Side-chain edits to a nanobody against a Lactobacillus DUF1828 domain-containing protein

The starting design is a nanobody (VHH) of 123 residues, modelled against a DUF1828 domain-containing protein from Lactobacillus. All structures and outcomes here are computed, so the rankings express predicted interface quality, untested by experiment. Both chains are numbered sequentially, without an antibody numbering scheme.

Target sequence: MDKEQLRTDIGNYVASQTNIVRVDKRTLQIATMMIDSYGDTVYVWVEEGEDHYRVSDDGRILFKLDPGQEDKELYDTAEDIALGSGYEFDEEHCEIYVDIDKKNVAQAAMKLAQLQVAISYLN

Starting design: QVQLVESGGGLVQAGGSLRLSCAASGRTESIYAMAWFRQAPGKEREFVAAVIRERSILYADSVKGRFTISRDNAKNTVFLQMNSLKPEDTAVYYCAARDPSKGAGPKPRLDYWGQGTQVTVSS

Predicted complex (target, then binder):
């Protein structure tokens, strides 16, 4: 197996499994190839700001894990994981996000998808 | 503050349809998420469906494919279209909303709850 061809094949597969739609003037929704503990597609939102981009889960993963919003330890654990991974946590929106430069958006989106998978297994 | 009023409940035969409405009044501009829960006699309240920022929709597995949540762009009303109803869907259905502008303690919660509307599905 050729190493360079395999790298190219992996890249092409990831691209083929990534779907992006524009949801408003400044915001793209990414349906990633990642699947969470529920068997559901993991989504990431990219919102263009004035001097940066916000990459976020739109508050989806925590709402999914505990829609009644009753389990404080779950939320505290998820916050610790997000912060330890270099992401911010907005307690009011239950949103995991990072604000970054354009050149880092793809990396941040893929890492946030992985983070959501990890958090999904906390229940 | 925000008040939520559910309507559209009633008695329907199995296989039938109902459309629930939840009207929000008051200071609704900052509502982040709206959700439906239900509680059958002798059971714990369970999640049914949610819309988050009008960009993310979640369903409980038990209603996927049968129920559809939507939100009026006038932004004061959320709907639950319930098709292919089963006797197991019999419950009081509650609307709930998250308003992050209310300031909260260290964990998220659904800030507002309606009084509920009865749905009875006869066999």
């Amino acid at each position: 197996m050729d190493k360079e061809q395999l790298r190219t094949d992996i890249g092409n597969y990831v691209a083929s499994q990534t779907n992006i739609v524009r949801v408003d003037k400044r915001t793209l929704q990414i349906a990633t190839m990642m699947i969470d503990s529920y068997g559901d597609t993991v989504y990431v939102w990219v919102e263009e700001g004035e001097d940066h981009y916000r990459v976020s889960d739109d508050g989806r993963i925590l709402f999914k894990l505990d829609p009644g919003q009753e389990d404080k330890e779950l939320y505290d654990t998820a916050e610790d994981i997000a912060l330890g991974s270099g992401y911010e946590f907005d307690e009011e929106h239950c949103e995991i996000y990072v604000d970054i430069d354009k050149k880092n958006v793809a990396q941040a989106a893929m890492k946030l998808a992985q983070l959501q998978v990890a958090i999904s297994y906390l229940n | 503050q925000v008040q939520l009023v559910e309507s559209g409940g009633g008695l329907v035969q199995a296989g039938g349809s109902l459309r629930l409405s939840c009207a929000a009044s008051g200071r609704t501009e900052s509502i982040y998420a709206m959700a439906w829960f239900r509680q059958a006699p002798g059971k714990e309240r369970e999640f049914v469906a949610a819309v988050i920022r009008e960009r993310s929709i979640l369903y409980a597995d038990s209603v996927k494919g049968r129920f559809t949540i939507s939100r009026d762009n006038a932004k004061n009303t959320v709907f639950l279209q319930m098709n292919s109803l089963k006797p197991e869907d019999t419950a009081v259905y509650y609307c709930a909303a998250r308003d992050p502008s209310k300031g909260a303690g260290p964990k998220p919660r659904l800030d507002y709850w309606g009084q509920g509307t009865q749905v009875t599905v006869s066999s």

The binder's CDR2 lies across the target's Trp45, Asp58 and Arg60 and reaches the helix bearing Phe63, a ring touched by all three binder loops. CDR1 meets the target's His93, CDR3 runs past its Gln69, Tyr75 and Glu92, and the framework residues Phe37 and Phe47 rest on its Pro67. Each trial edits the binder and is compared with the working design, the best one so far.

1. Y32V in CDR1, S56N in CDR2 and L110R in CDR3 together rank far lower than the starting design, which is kept. Tyr32 originally hydrogen-bonds to the backbone of the target's Asp58 and His93, the binder's Ser56 meets target Trp45 and Arg60, and Leu110 lies against target Phe63. The variant cannot be placed reliably. Losing an aromatic ring or putting a charge beside Phe63 could be costly, but no edit is isolated.

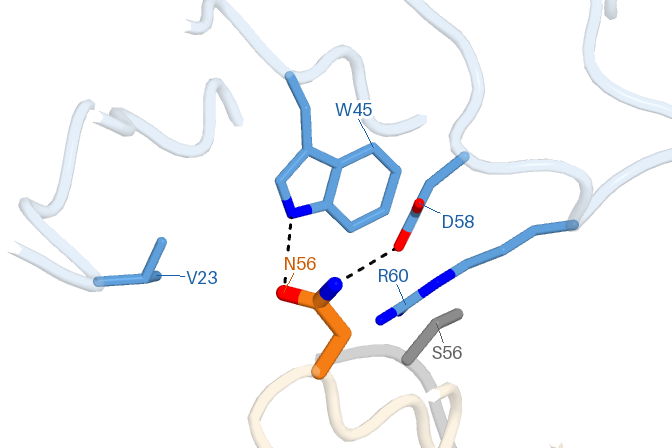
S56N near the target's Val23, Trp45, Asp58 and Arg60, with the old side chain gray, the new one orange and target residues blue. In every panel, a dashed line is a polar contact in that particular model; the discussion ignores those that don't recur across predictions.

2. The CDR3 edits P100K, P108I and R109H underperform in silico and are dropped. In the working design, Pro100 touches the target's Glu92, Pro108 sits among its Gln69, Tyr75 and Cys94, and Arg109 makes a backbone hydrogen bond to Gln69. Replacing both prolines may loosen the loop, although the variant's pose is too uncertain to show what changes.

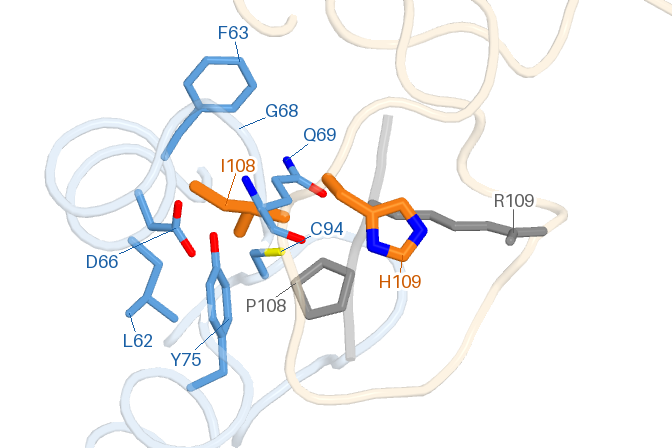
P108I and R109H, laid onto the earlier pose, near the target's Phe63, Gln69, Tyr75 and Cys94.

3. With L58P in CDR2, the design ranks far lower, so leucine stays. Leu58 nestles against the target's Arg60, Phe63 and Lys64, whereas the proline variant finds no dependable placement. Proline has a shorter reach and no backbone NH, so it probably gives up this packing and may also distort the end of CDR2.

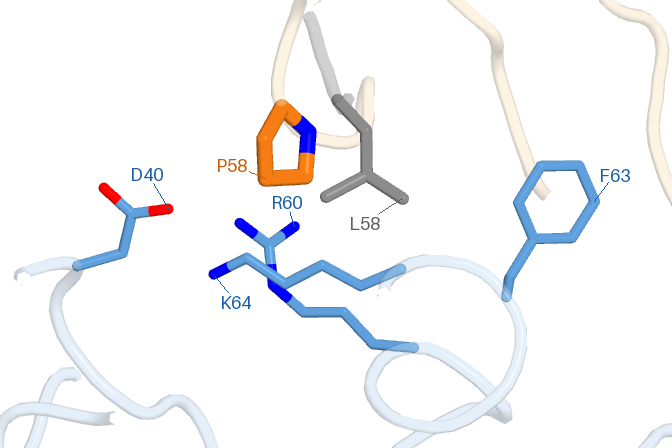
L58P, laid onto the earlier pose, beside the target's Asp40, Arg60, Phe63 and Lys64.

4. G105K in CDR3 leaves the ranking essentially unchanged and is not adopted. Gly105 only grazes the target's Glu91, and lysine makes no lasting contact. An acidic neighbour might seem to invite a positive charge, but this position apparently lies too far toward the edge to use it.

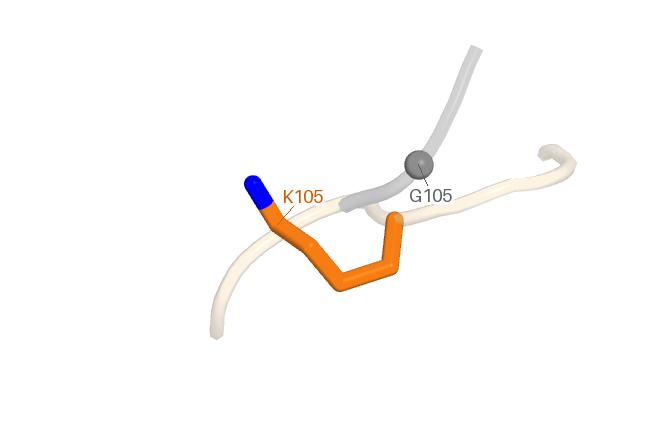
G105K, with no target residue close enough to be drawn.

5. Combining I52L and E54L in CDR2 with K107G in CDR3 outperforms the starting design in silico by a wide margin, giving a new working design. Ile52 packs only against the target's Phe63, while Leu52 also reaches its Asp58 and Arg60. Glu54 has no stable partner, but Leu54 lies against target Trp45, Glu47 and Asp58 and hydrogen-bonds to Asp58 through its backbone. Position 107 touches the target only lightly with either residue. The binder's Arg53 trades its salt bridge with Asp58 for one with Glu47 and a backbone bond to Asp58. Its Phe47 gains contact with Phe63, while its Tyr32 loses the bond to Asp58. Fuller packing and the removal of an acid from an acidic patch are plausible reasons, though the edits share the credit.

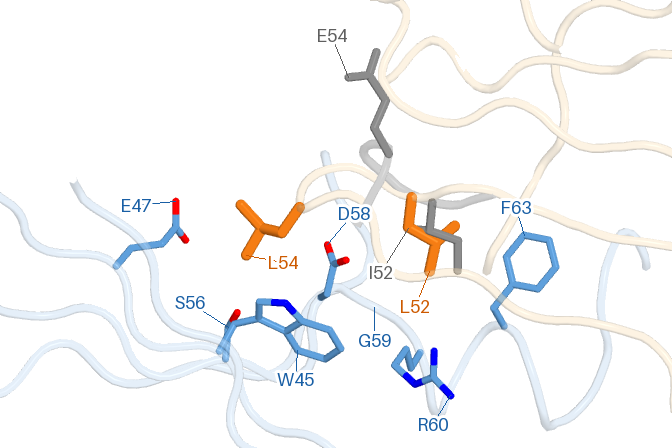
I52L and E54L beside the target's Trp45, Glu47, Asp58, Arg60 and Phe63.

6. L52R in CDR2, with P108L and R109G in CDR3, ranks far lower, and all are discarded. In the working design, Leu52 sits against the target's Asp58, Arg60 and Phe63, Pro108 touches its Leu62, Phe63 and Tyr75, and Arg109 forms a salt bridge with its Glu70. No trustworthy pose emerges for the variant. A bulky cation beside Arg60 could be disruptive, but its effect cannot be separated from the CDR3 edits.

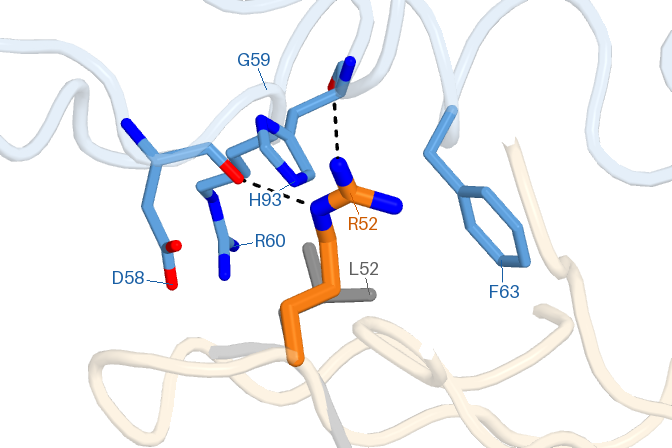
L52R near the target's Asp58, Arg60, Phe63 and His93.

7. For Y32H in CDR1, the ranking is about level, and tyrosine is retained. Both rings lie against the target's His93. Tyrosine now hydrogen-bonds to the backbone of target Glu92, while histidine bonds to His93 instead. One polar aromatic ring seems able to stand in for the other.

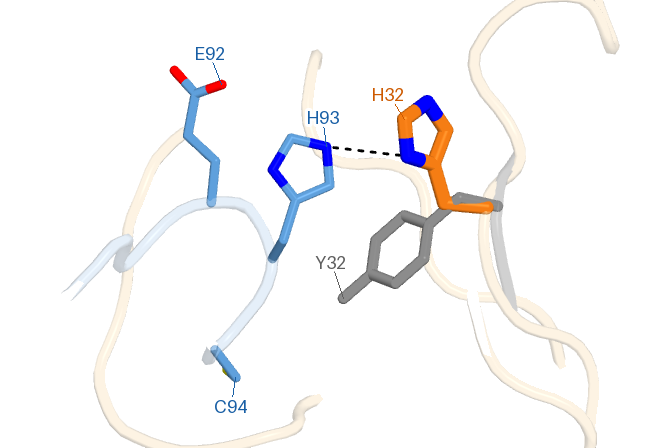
Y32H beside the target's Glu92, His93 and Cys94.

8. The CDR2 edit L54I ranks lower and is set aside. Like leucine, isoleucine touches the target's Trp45, Glu47 and Asp58 and keeps the backbone bond to Asp58. However, the neighbouring binder residue Arg53 loses its own backbone bond to Asp58. Branching closer to the main chain may shift the loop enough to break it.

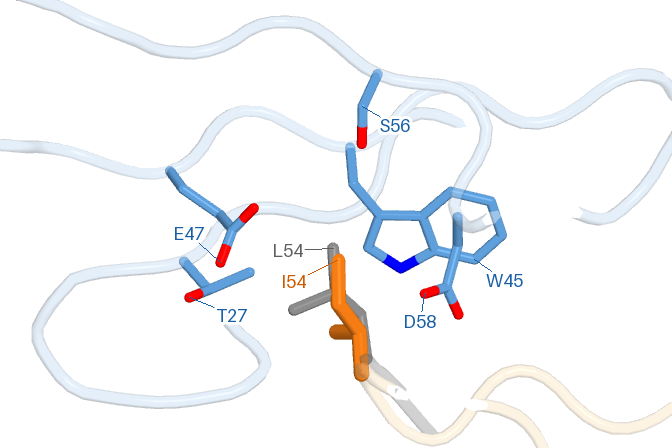
L54I against the target's Trp45, Glu47 and Asp58.

9. R109G alone, in CDR3, outperforms the working design in silico and is carried forward. Arginine's salt bridge with the target's Glu70 gives way to a hydrogen bond between the backbones of Gly109 and target Gln69. The binder's Tyr32 and Arg98 also gain bonds to Gln69, and its Pro106 reaches target Cys94. Some packing is lost, between binder Pro108 and target Phe63 and Tyr75, and between binder Ser56 and target Arg60. Glycine's flexibility probably lets CDR3 settle along the target loop. The same edit was part of trial 6, showing how a combination can hide a useful change.

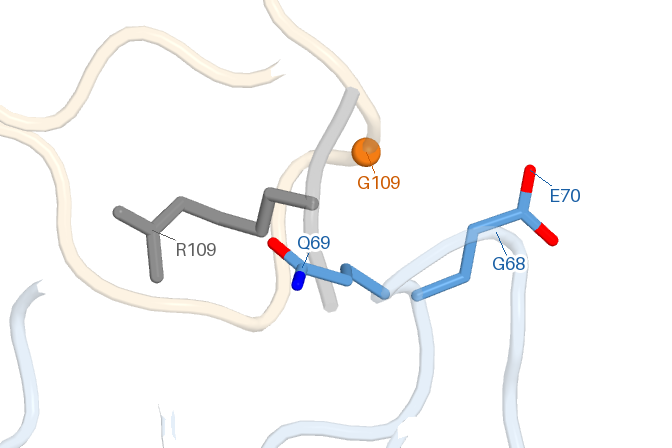
R109G, with the old binder laid onto the new pose, beside the target's Gly68, Gln69 and Glu70.

10. P108K, also in CDR3, ranks higher and joins the working design. Pro108 by now only brushes the target's Gln69, whereas Lys108 forms a backbone-to-backbone hydrogen bond with it. Because lysine has the backbone NH that proline lacks, the gain may owe more to the main chain than to the charge. Isoleucine and leucine also offer that NH, but they appeared only alongside other edits in earlier designs.

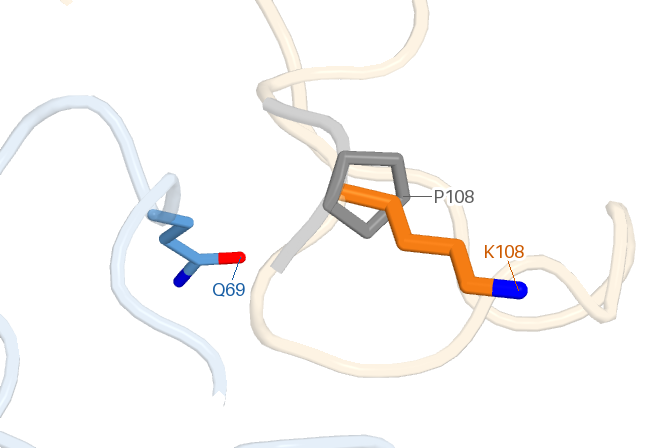
P108K beside the target's Gln69.

11. With R53Q in CDR2, the design underperforms in silico, so arginine remains. Arg53 forms salt bridges with the target's Glu47 and Glu95, bonds through its backbone to Asp58 and leans on His93. Glutamine manages just a hydrogen bond to His93, although the binder's Ser56 regains packing with target Arg60. A shorter, neutral side chain seems a poor match for this acidic patch.

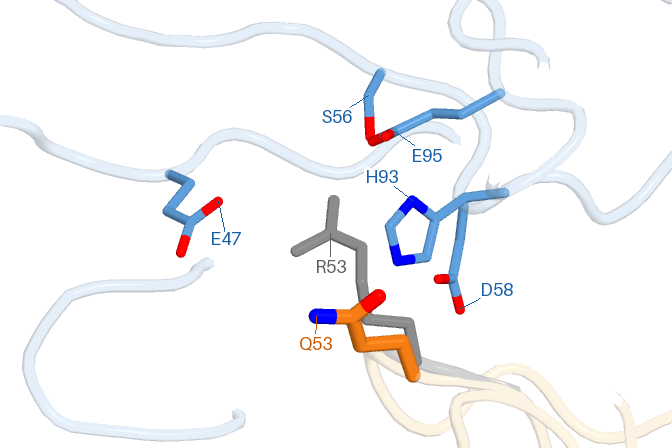
R53Q among the target's Glu47, Asp58, His93 and Glu95.

12. L58Y in CDR2 ranks lower and is not kept. Leucine touches the target's Arg60, Phe63 and Lys64, but tyrosine retains only Lys64. The framework salt bridge from binder Arg45 to target Glu70 also disappears. Taken with the proline result, this suggests that the site suits a medium-sized, flexible aliphatic side chain.

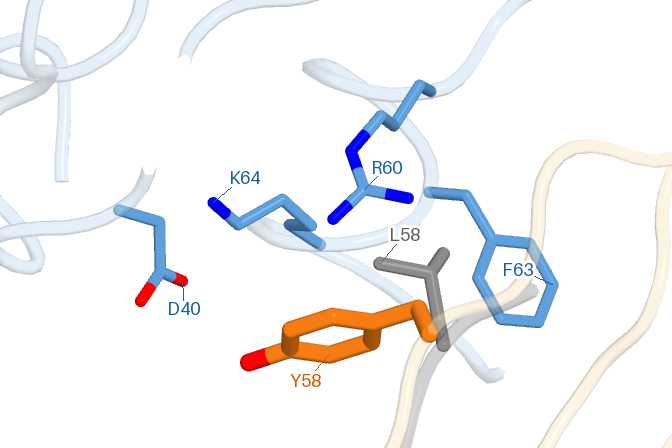
L58Y near the target's Asp40, Arg60, Phe63 and Lys64.

13. The CDR3 edit G109S underperforms heavily in silico, leaving glycine in place. Serine loses the backbone bond to the target's Gln69 and merely skims its Gly68 and Glu70. The binder's Leu110 loses a backbone bond to Gly68, and its Arg45 no longer pairs with Glu70. Since both serine and arginine rank below glycine, this arrangement probably needs a close approach or backbone angles that side chains hinder.

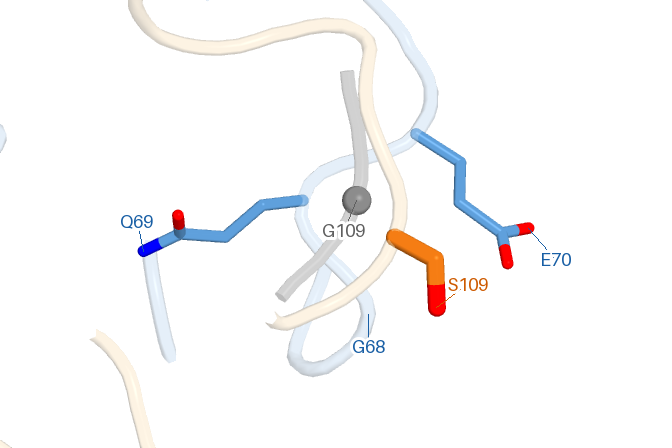
G109S beside the target's Gly68, Gln69 and Glu70.

14. R53G in CDR2 ranks lower than the working design, which stands. The salt bridges to the target's Glu47 and Glu95 vanish, leaving only a faint contact with its Asp58. The binder's Leu52 loses packing with Asp58, and its Leu54 with Glu47. Its Ser56 gains packing with target Arg60 but moves its hydrogen bond from there to Asp58. Arginine thus appears to steady CDR2 as well as supply charge.

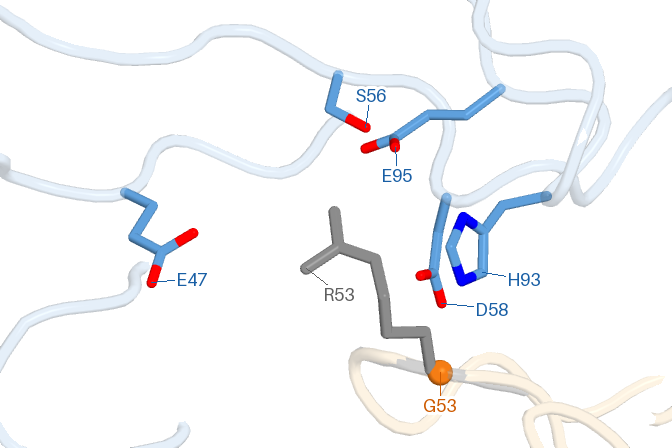
R53G among the target's Glu47, Asp58, His93 and Glu95.

15. Introducing P106E in CDR3 makes the design underperform in silico, and proline is kept. Pro106 rests against the target's Tyr75, Glu91 and Cys94. Glutamate still meets Tyr75 and Glu91, but loses Cys94 and brings its charge close to target Asp76, Glu79 and Glu91. Repulsion among these acids is a likely cause.

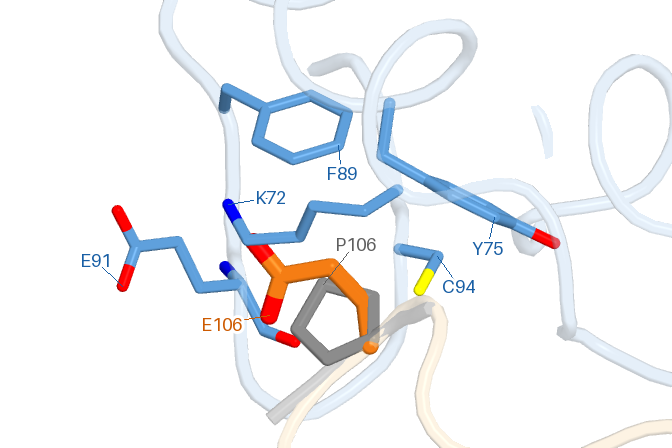
P106E near the target's Lys72, Tyr75, Glu91 and Cys94.

16. L52N in CDR2 ranks far lower and is discarded. Asparagine hydrogen-bonds to the backbone of the target's Asp58 but gives up leucine's packing against Asp58, Arg60 and Phe63. The binder's Arg55 also loses contact with target Val23, and its Ser56 loses the bond to Arg60. Although similar to leucine in size, the polar amide seems unable to replace a hydrophobic contact at the centre of the site.

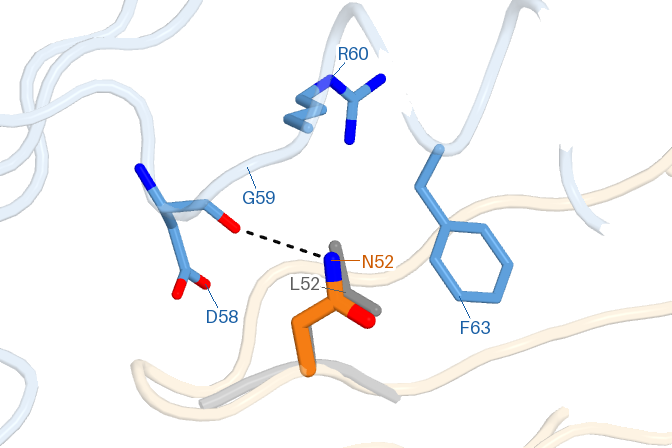
L52N beside the target's Asp58, Arg60 and Phe63.

17. The CDR2 edit L54Y underperforms in silico, so leucine stays. Tyrosine preserves the contacts with the target's Trp45, Glu47 and Asp58 and adds a hydrogen bond to Glu47. The binder's Arg53, however, loses its salt bridge with Glu47 and its backbone bond to Asp58, gaining a bond to target His93 but approaching the like charge of target Arg54. As with isoleucine, the cost appears to fall on the neighbouring arginine.

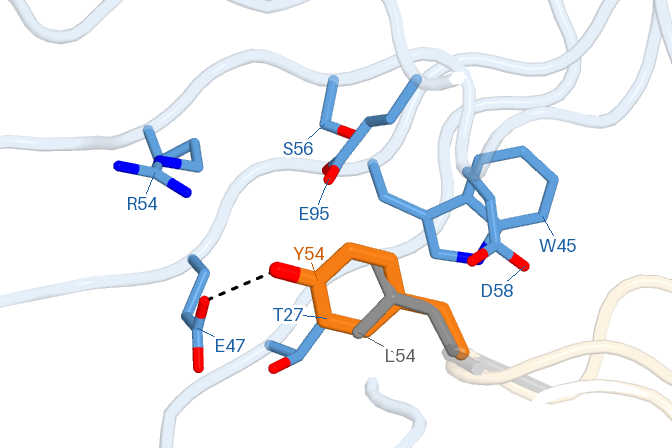
L54Y near the target's Trp45, Glu47, Arg54, Asp58 and Glu95.

The best design overall is the one reached in trial 10, carrying I52L, E54L, K107G, P108K and R109G. It ranks far higher than the start, and its interface is predicted with confidence.

Final design: QVQLVESGGGLVQAGGSLRLSCAASGRTESIYAMAWFRQAPGKEREFVAAVLRLRSILYADSVKGRFTISRDNAKNTVFLQMNSLKPEDTAVYYCAARDPSKGAGPGKGLDYWGQGTQVTVSS

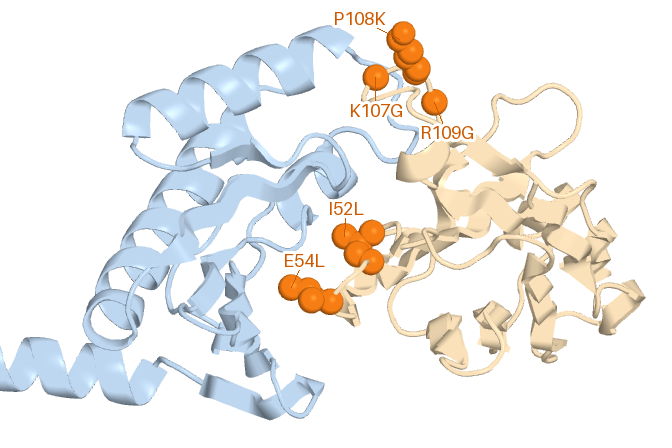
The whole final complex, with the target pale blue, the binder pale orange and the side chains that differ from the start as orange spheres.

Against this target, the predictions favor a CDR2 that combines hydrophobic packing with a well-placed positive charge. Binder leucines at 52 and 58 cover the target's Arg60 and Phe63, supported at Phe63 by binder Phe47 and Ala50. Leucine at 54 lies against target Trp45 while leaving binder Arg53 free to pair with target Glu47 and Glu95. In CDR3, the predictions favor main-chain hydrogen bonding between binder residues 107 to 110 and the target's Gly68 and Gln69, with glycine at 109 and lysine rather than proline at 108. Position 32 accepts tyrosine or histidine, and lysine at 105 adds nothing evident. The changes the predictions disfavor are a polar residue at 52, loss of the charge at 53, isoleucine or tyrosine at 54, proline or tyrosine at 58, an acid at 106 and even a small side chain at 109.